Client: The target is the SpoIIAA-like protein from Pseudooceanicola nitratireducens: MDLSFPSAGIALLQIRKAPDRAAGEAMVTRIRERVIAGEVRGLVLDLSEQLSSALTGALARNLLTMVDGRLARDLGADQVLPLVIAAPPGSFGHGIGRMIVGHSYGLTRLKVCQFDTLPDAMAWLRDHASG

The starting minibinder is: MSEEERERRRQHELDVKSLRLMLEEVEKEIAGASEEEARELVEDFVEYVVAHFRALYGDELSEEEIREAALELLKSDPVFRRIYEMYMRFLAQS

Co-folded model of the target and the binder:
Amino acid sequence: MDLSFPSAGIALLQIRKAPDRAAGEAMVTRIRERVIAGEVRGLVLDLSEQLSSALTGALARNLLTMVDGRLARDLGADQVLPLVIAAPPGSFGHGIGRMIVGHSYGLTRLKVCQFDTLPDAMAWLRDHASG
Amino acid sequence: MSEEERERRRQHELDVKSLRLMLEEVEKEIAGASEEEARELVEDFVEYVVAHFRALYGDELSEEEIREAALELLKSDPVFRRIYEMYMRFLAQS
Repeated sequence: MDLSFPSAGIALLQIRKAPDRAAGEAMVTRIRERVIAGEVRGLVLDLSEQLSSALTGALARNLLTMVDGRLARDLGADQVLPLVIAAPPGSFGHGIGRMIVGHSYGLTRLKVCQFDTLPDAMAWLRDHASG
Repeated sequence: MSEEERERRRQHELDVKSLRLMLEEVEKEIAGASEEEARELVEDFVEYVVAHFRALYGDELSEEEIREAALELLKSDPVFRRIYEMYMRFLAQS
């Protein structure tokens, strides 16, 4: 799991291997702190190199629910955090991304979208995360 | 057929391709797993399939209808038949 900040207000998380629960929760906490501080206004999840572990779906569902609940406490009523997914069609990461979109149904603070490529995800986020 | 329906079919086909790749990993993990671990892996994979249908139909179908659609895919597609049979066996044991 690699976290970087390729442009102002955007956090990029690149995943090759599913994190264990503790590592996932720690990463969510780091990102959440920056969101609260106004330093991150959009998150890109790059799954283009995701290669392993069918168990990542359950971890992702739990993390999404926890993040949305915490953001509901921390953000104003009109504030939403875009979470965009980049994964090639028909890849393993595509399936993980579709699962995340499915689990995002009904969330109030996370806006989840999926794109075929990282450049498309980044372009969309720049257009929609700037205030 | 609407543009929305064509896009939904395209997305479903891509999702099934991805689910087949995910199944390959699940089956590798099952091969070395205890009965309890295998049950968890199978149940998690079924939830992946459910999430796929929720992403496609969450605005139109109830959670019960979505789960039924997911199970029908697993039952009807020979690639997923073994995982479906394992799932049904584990449910009967509960």

Consultant: All structures and outcomes discussed here are computed predictions, plausible but unverified by measurement.

Client: Would asparagine in place of the binder's Tyr48 be a step backward?

Consultant: No, a large predicted step forward, and this variant becomes the parent sequence. Tyr48, in helix 2, hydrogen-bonds to target Thr56 and Gly57 and lies against Ile96 and Met99. Asparagine keeps only Met99, but binder Asp44 now reaches target Thr56, and binder His52 reaches target Gly95. The bulky ring may have held its neighbours away.

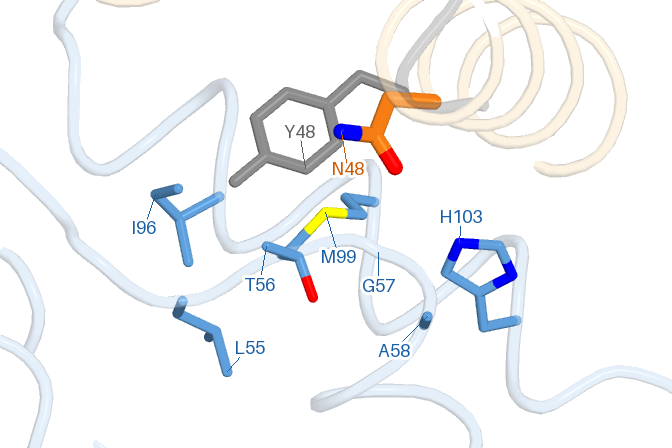
Asparagine (orange) in place of Tyr48 (gray), with target residues including Thr56, Ile96 and Met99 in blue. Throughout, dashed lines are the polar contacts of just the one model drawn; the discussion ignores those that don't recur across predictions.

Client: Is predicted binding diminished with tryptophan in place of Asp15 and tyrosine in place of both Glu25 and Asp59?

Consultant: Yes, diminished. In helix 1, tryptophan still touches target Arg98 but gives up the aspartate's salt bridge to it and hydrogen bond to His94. Binder Tyr25 preserves the glutamate's contacts, and loop residue Tyr59 makes a backbone hydrogen bond to target Tyr105. The losses at position 15 may matter, but no mutation is isolated.

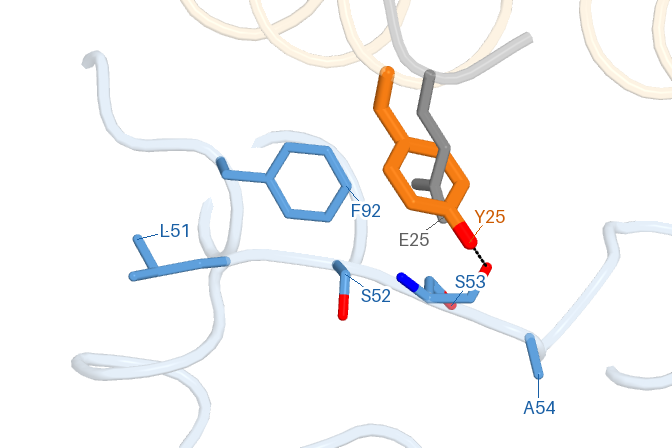
Tyrosine in place of Glu25, with target Ser52, Ser53 and Phe92.

Client: Are asparagine in place of Arg54, glutamate in place of Ala55 and aspartate in place of Leu56 predicted to strengthen or weaken binding?

Consultant: To weaken it greatly. In the parent sequence, this stretch of helix 2 meets target Val101, Gly102 and Tyr105. The variant cannot be placed reliably, so its contacts are unknown. Removing the arginine and making two nonpolar residues acidic plausibly spoils the fit.

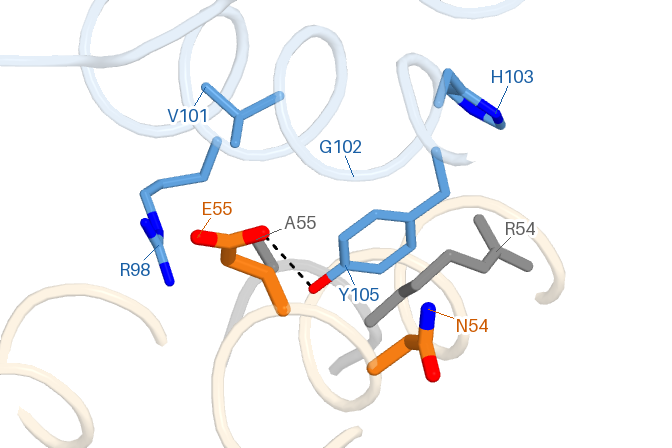
Asparagine in place of Arg54 and glutamate in place of Ala55, with target Val101, Gly102 and Tyr105.

Client: Does alanine in place of Val26 bring stronger binding than the parent sequence has?

Consultant: Yes, stronger binding is predicted, and the mutation is kept. Neither residue at this helix 1 site contacts the target steadily. Binder Ser18 gains a hydrogen bond to target Gly90, while binder Gln11 and Asp15 lose theirs to target His94. These shifts do not explain the gain.

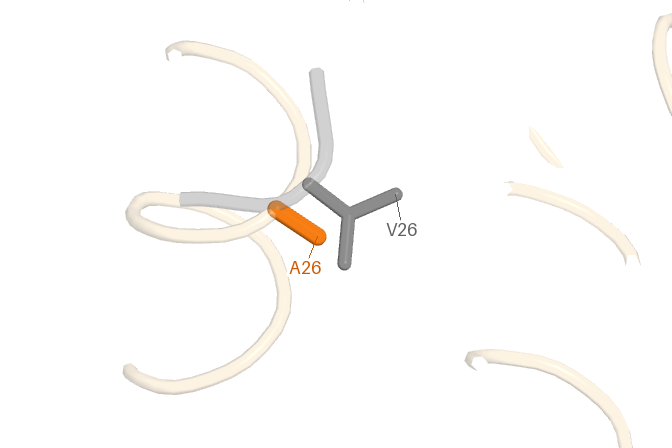
Alanine in place of Val26, with no target residue near enough to show.

Client: Would arginine in place of Leu14 set the binder back?

Consultant: Yes, modelled binding worsens sharply. The leucine, in helix 1, rests on target Pro89 and Gly90, whereas arginine retains only Pro89, and binder Ser18 loses its bond to target Gly90. A long, charged side chain probably suits this small nonpolar patch poorly.

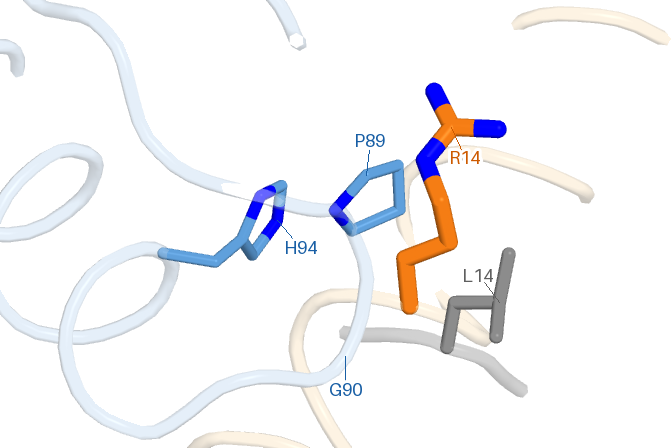
Arginine in place of Leu14, with target Pro89, Gly90 and His94.

Client: Is binding diminished in the variant with isoleucine in place of His52?

Consultant: No, it is predicted to be enhanced, and this becomes the parent sequence. The histidine, in helix 2, leans on target Arg98. Isoleucine adds Met99, whose greasy side chain likely prefers an aliphatic partner. Binder Gln11 and Asp15 also regain their hydrogen bonds to target His94.

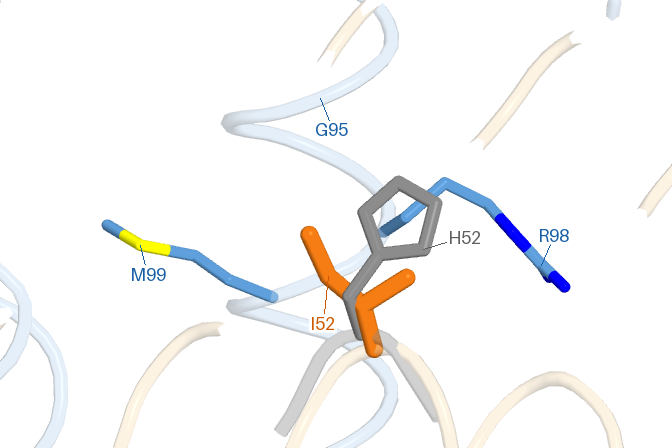
Isoleucine in place of His52, with target Gly95, Arg98 and Met99.

Client: Is isoleucine in place of Leu14 expected to strengthen or weaken binding?

Consultant: Neither; predicted binding stays about the same, so leucine remains. Isoleucine still covers target Pro89 and also touches His94. Either medium-sized hydrophobic residue seems to serve.

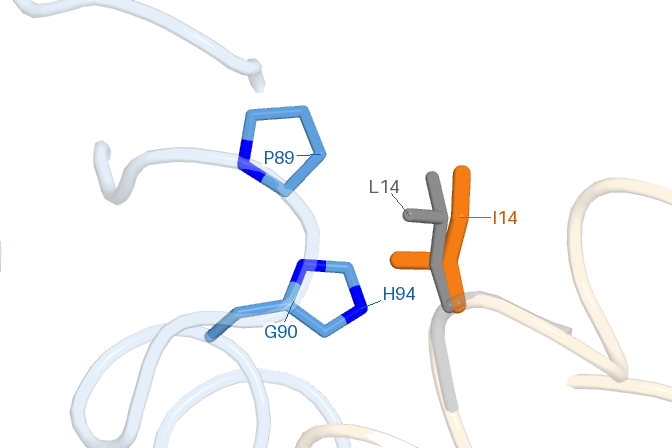
Isoleucine in place of Leu14, with target Pro89, Gly90 and His94.

Client: Does asparagine in place of Asp15 improve on the parent sequence?

Consultant: No, computed binding roughly matches it, and aspartate stays. Asparagine keeps the hydrogen bond to target His94 but loses the salt bridge with Arg98, suggesting that this charge pair contributes little.

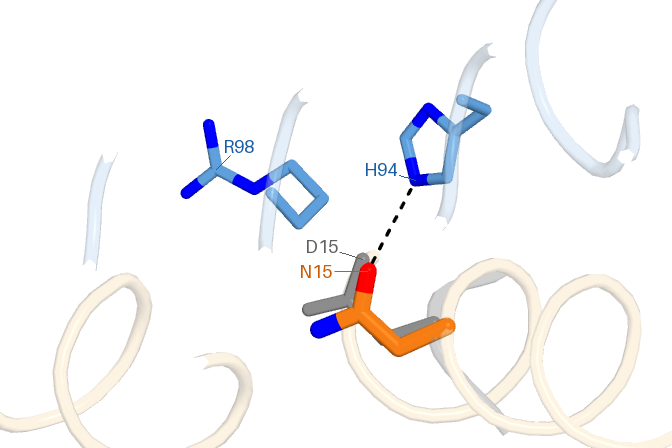
Asparagine in place of Asp15, with target His94 and Arg98.

Client: Would arginine in place of Ala51 be a step backward?

Consultant: Yes, predicted binding worsens. The alanine, in helix 2, nestles against target Met99, Gly102 and His103. Arginine keeps those contacts but brings its positive charge close to target Arg61, while binder Asp44 and Asn48 each lose a hydrogen bond. Repulsion and crowding are likely causes.

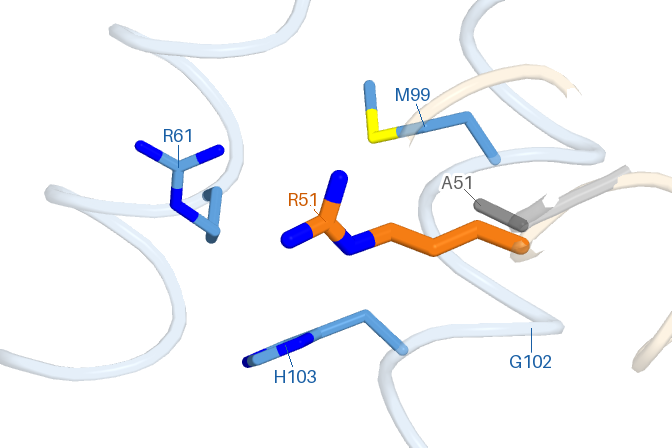
Arginine in place of Ala51, with target Arg61, Met99, Gly102 and His103.

Client: Is binding diminished with phenylalanine in place of Leu14 and leucine in place of both Asp44 and Asp59?

Consultant: Yes, greatly diminished in the prediction. Binder Asp44, in helix 2, hydrogen-bonds to the backbone of target Gly57 and Ala58, which a leucine side chain cannot do. Binder Leu59 loses a faint contact with target Tyr105, while the phenylalanine covers target Pro89 and Gly90. The lost bonds are a reasonable suspect, though any of these mutations could contribute.

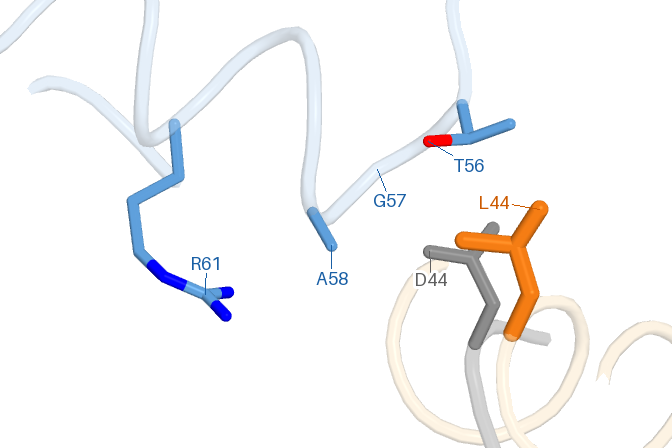
Leucine in place of Asp44, with target Thr56, Gly57 and Ala58.

Client: Is aspartate in place of Glu47 predicted to strengthen or weaken binding?

Consultant: Neither, and the parent sequence stands. This helix 2 glutamate only grazes target His103, and aspartate only grazes His103 and Arg61. Shortening so peripheral an acid apparently matters little.

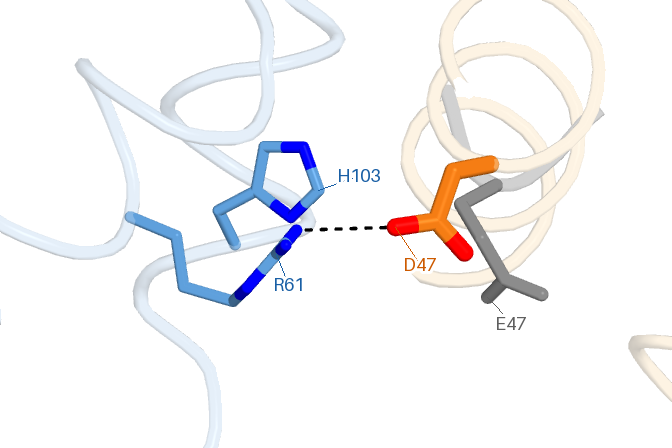
Aspartate in place of Glu47, with target Arg61 and His103.

Client: Does valine in place of Ile52 bring about stronger binding?

Consultant: No, modelled binding is about level with the parent sequence, which is retained. Valine reaches target Arg98 and Met99 just as isoleucine does, so the smaller branched side chain appears sufficient.

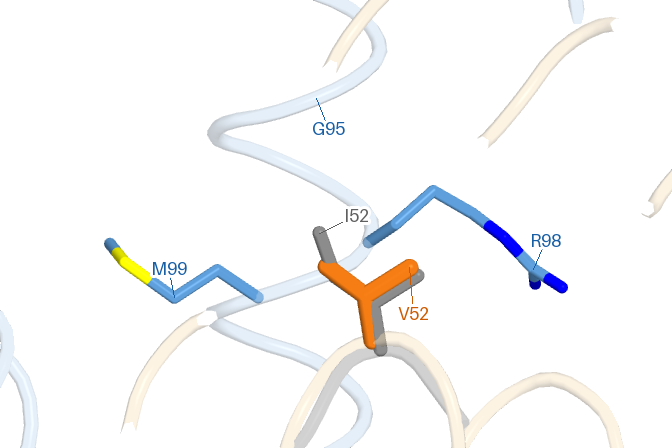
Valine in place of Ile52, with target Gly95, Arg98 and Met99.

Client: Would glutamine in place of Glu29, isoleucine in place of Asn48 and valine in place of Ile52 be a step backward?

Consultant: No, a predicted step forward, and all three are carried on. Position 48 keeps target Met99 and trades a hydrogen bond to His103 for packing against Leu55 and Gly57. Binder Met22 and Phe45 also close around target Leu55, and Gln29, in helix 1, newly touches target Ala54. Since valine alone changes little, the gain probably involves the other mutations, perhaps through this hydrophobic cluster.

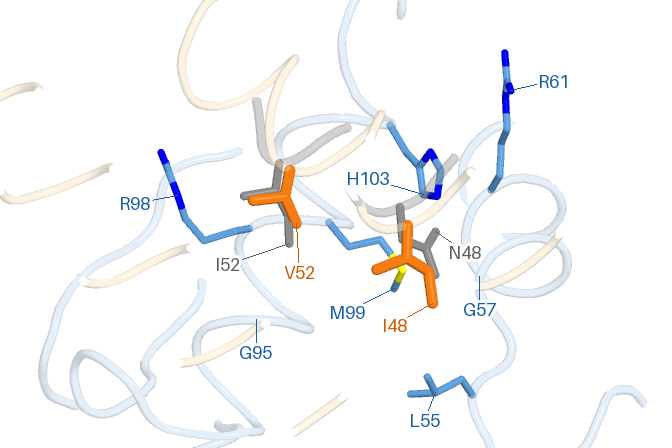
Isoleucine in place of Asn48 and valine in place of Ile52, with target Leu55, Gly57, Arg98 and Met99.

Client: Is binding diminished with isoleucine in place of Ala26?

Consultant: No, predicted binding is essentially unchanged, and alanine stays. Isoleucine presses on target Leu55, which alanine merely brushes, but binder Phe45 loses its hold on that residue. One contact may simply replace another.

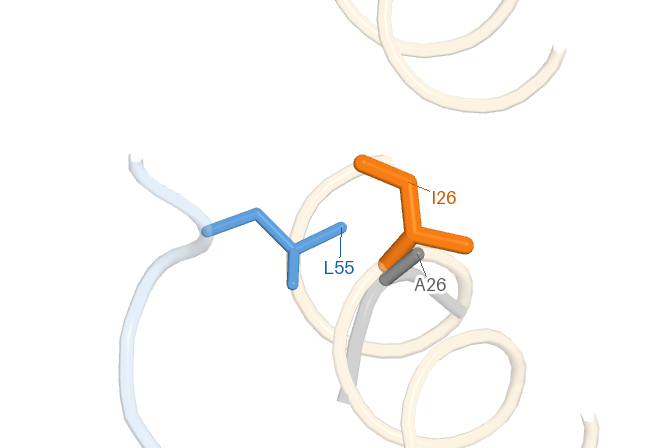
Isoleucine in place of Ala26, with target Leu55.

Client: Are threonine in place of Ser18 and glutamine in place of both Met22 and Asp59 expected to strengthen or weaken binding?

Consultant: They are predicted to weaken it severely. Binder Met22, in helix 1, lies among target Leu55, Phe92, Gly95 and Ile96, while polar glutamine keeps only Phe92. Position 18 loses its hydrogen bond to target Ser91, and position 59 its bond to target Tyr105. Packing and polar contacts go together, so their shares cannot be separated.

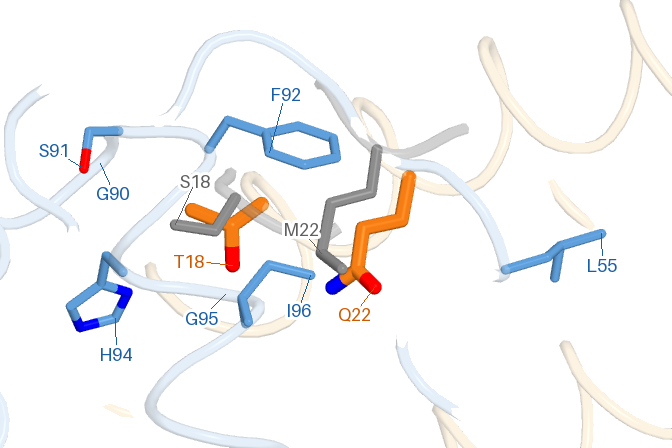
Glutamine in place of Met22 and threonine in place of Ser18, with target Leu55, Ser91, Phe92 and Ile96.

Client: Do alanine in place of Glu25, valine in place of Ala26 and proline in place of Ile48 give stronger binding than the parent sequence?

Consultant: No, computed binding weakens. Binder Ala25 keeps target Ser53 but loses Ser52 and Phe92, and the valine makes no lasting contact. Proline keeps target Met99 but loses Leu55 and Gly57, and it may also distort helix 2. Reduced packing is a plausible shared cause.

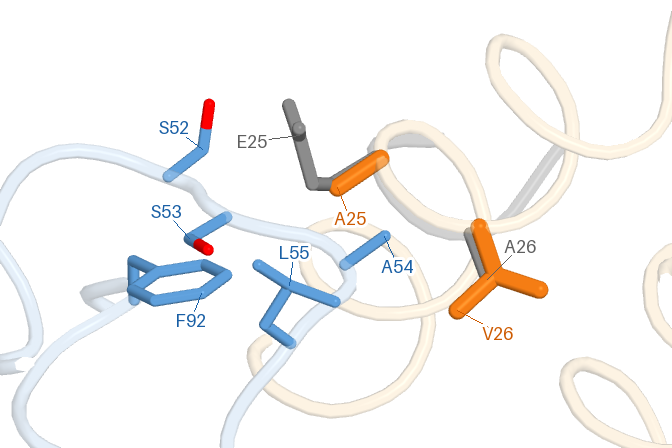
Alanine in place of Glu25 and valine in place of Ala26, with target Ser52, Ser53, Leu55 and Phe92.

Client: Which design is best overall?

Consultant: The one carrying Ala26, Gln29, Ile48 and Val52, which has a confidently modelled interface and is predicted to bind far better than the start: MSEEERERRRQHELDVKSLRLMLEEAEKQIAGASEEEARELVEDFVEIVVAVFRALYGDELSEEEIREAALELLKSDPVFRRIYEMYMRFLAQS

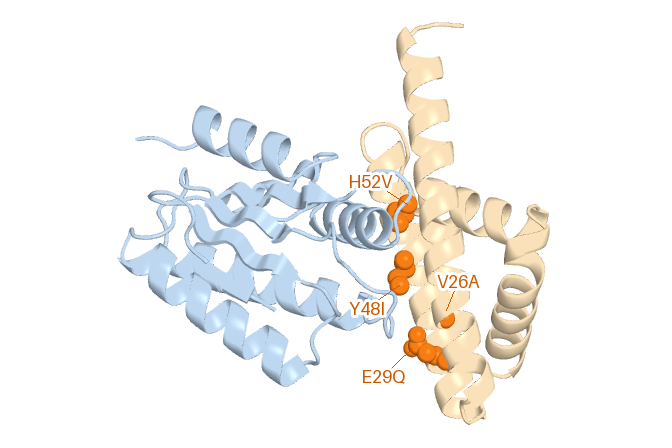
The final complex, with the target pale blue, the binder pale orange and side chains that differ from the start as orange spheres.

Client: What does this target want from a binder?

Consultant: The predictions favor a hydrophobic centre of moderately sized side chains. That means methionine at binder position 22 against target Leu55, Phe92 and Ile96, isoleucine at 48 against target Leu55 and Met99, and valine or isoleucine at 52 against target Arg98 and Met99. Leucine or isoleucine at 14 suits target Pro89, and alanine fits at 51 and 55.

Around that centre, the favored designs keep binder Ser18, Asp44 and Arg54 for hydrogen bonds to the target's backbone, Glu25 beside target Phe92, and Asp59 beside target Tyr105, although the evidence for these, as for Met22, Ile48 and Ala55, comes from combined mutations. Position 15 takes aspartate or asparagine to bond with target His94. The predictions disfavor tyrosine at 48, arginine at 14 or 51 and, less certainly, proline at 48 or acids at 55 and 56.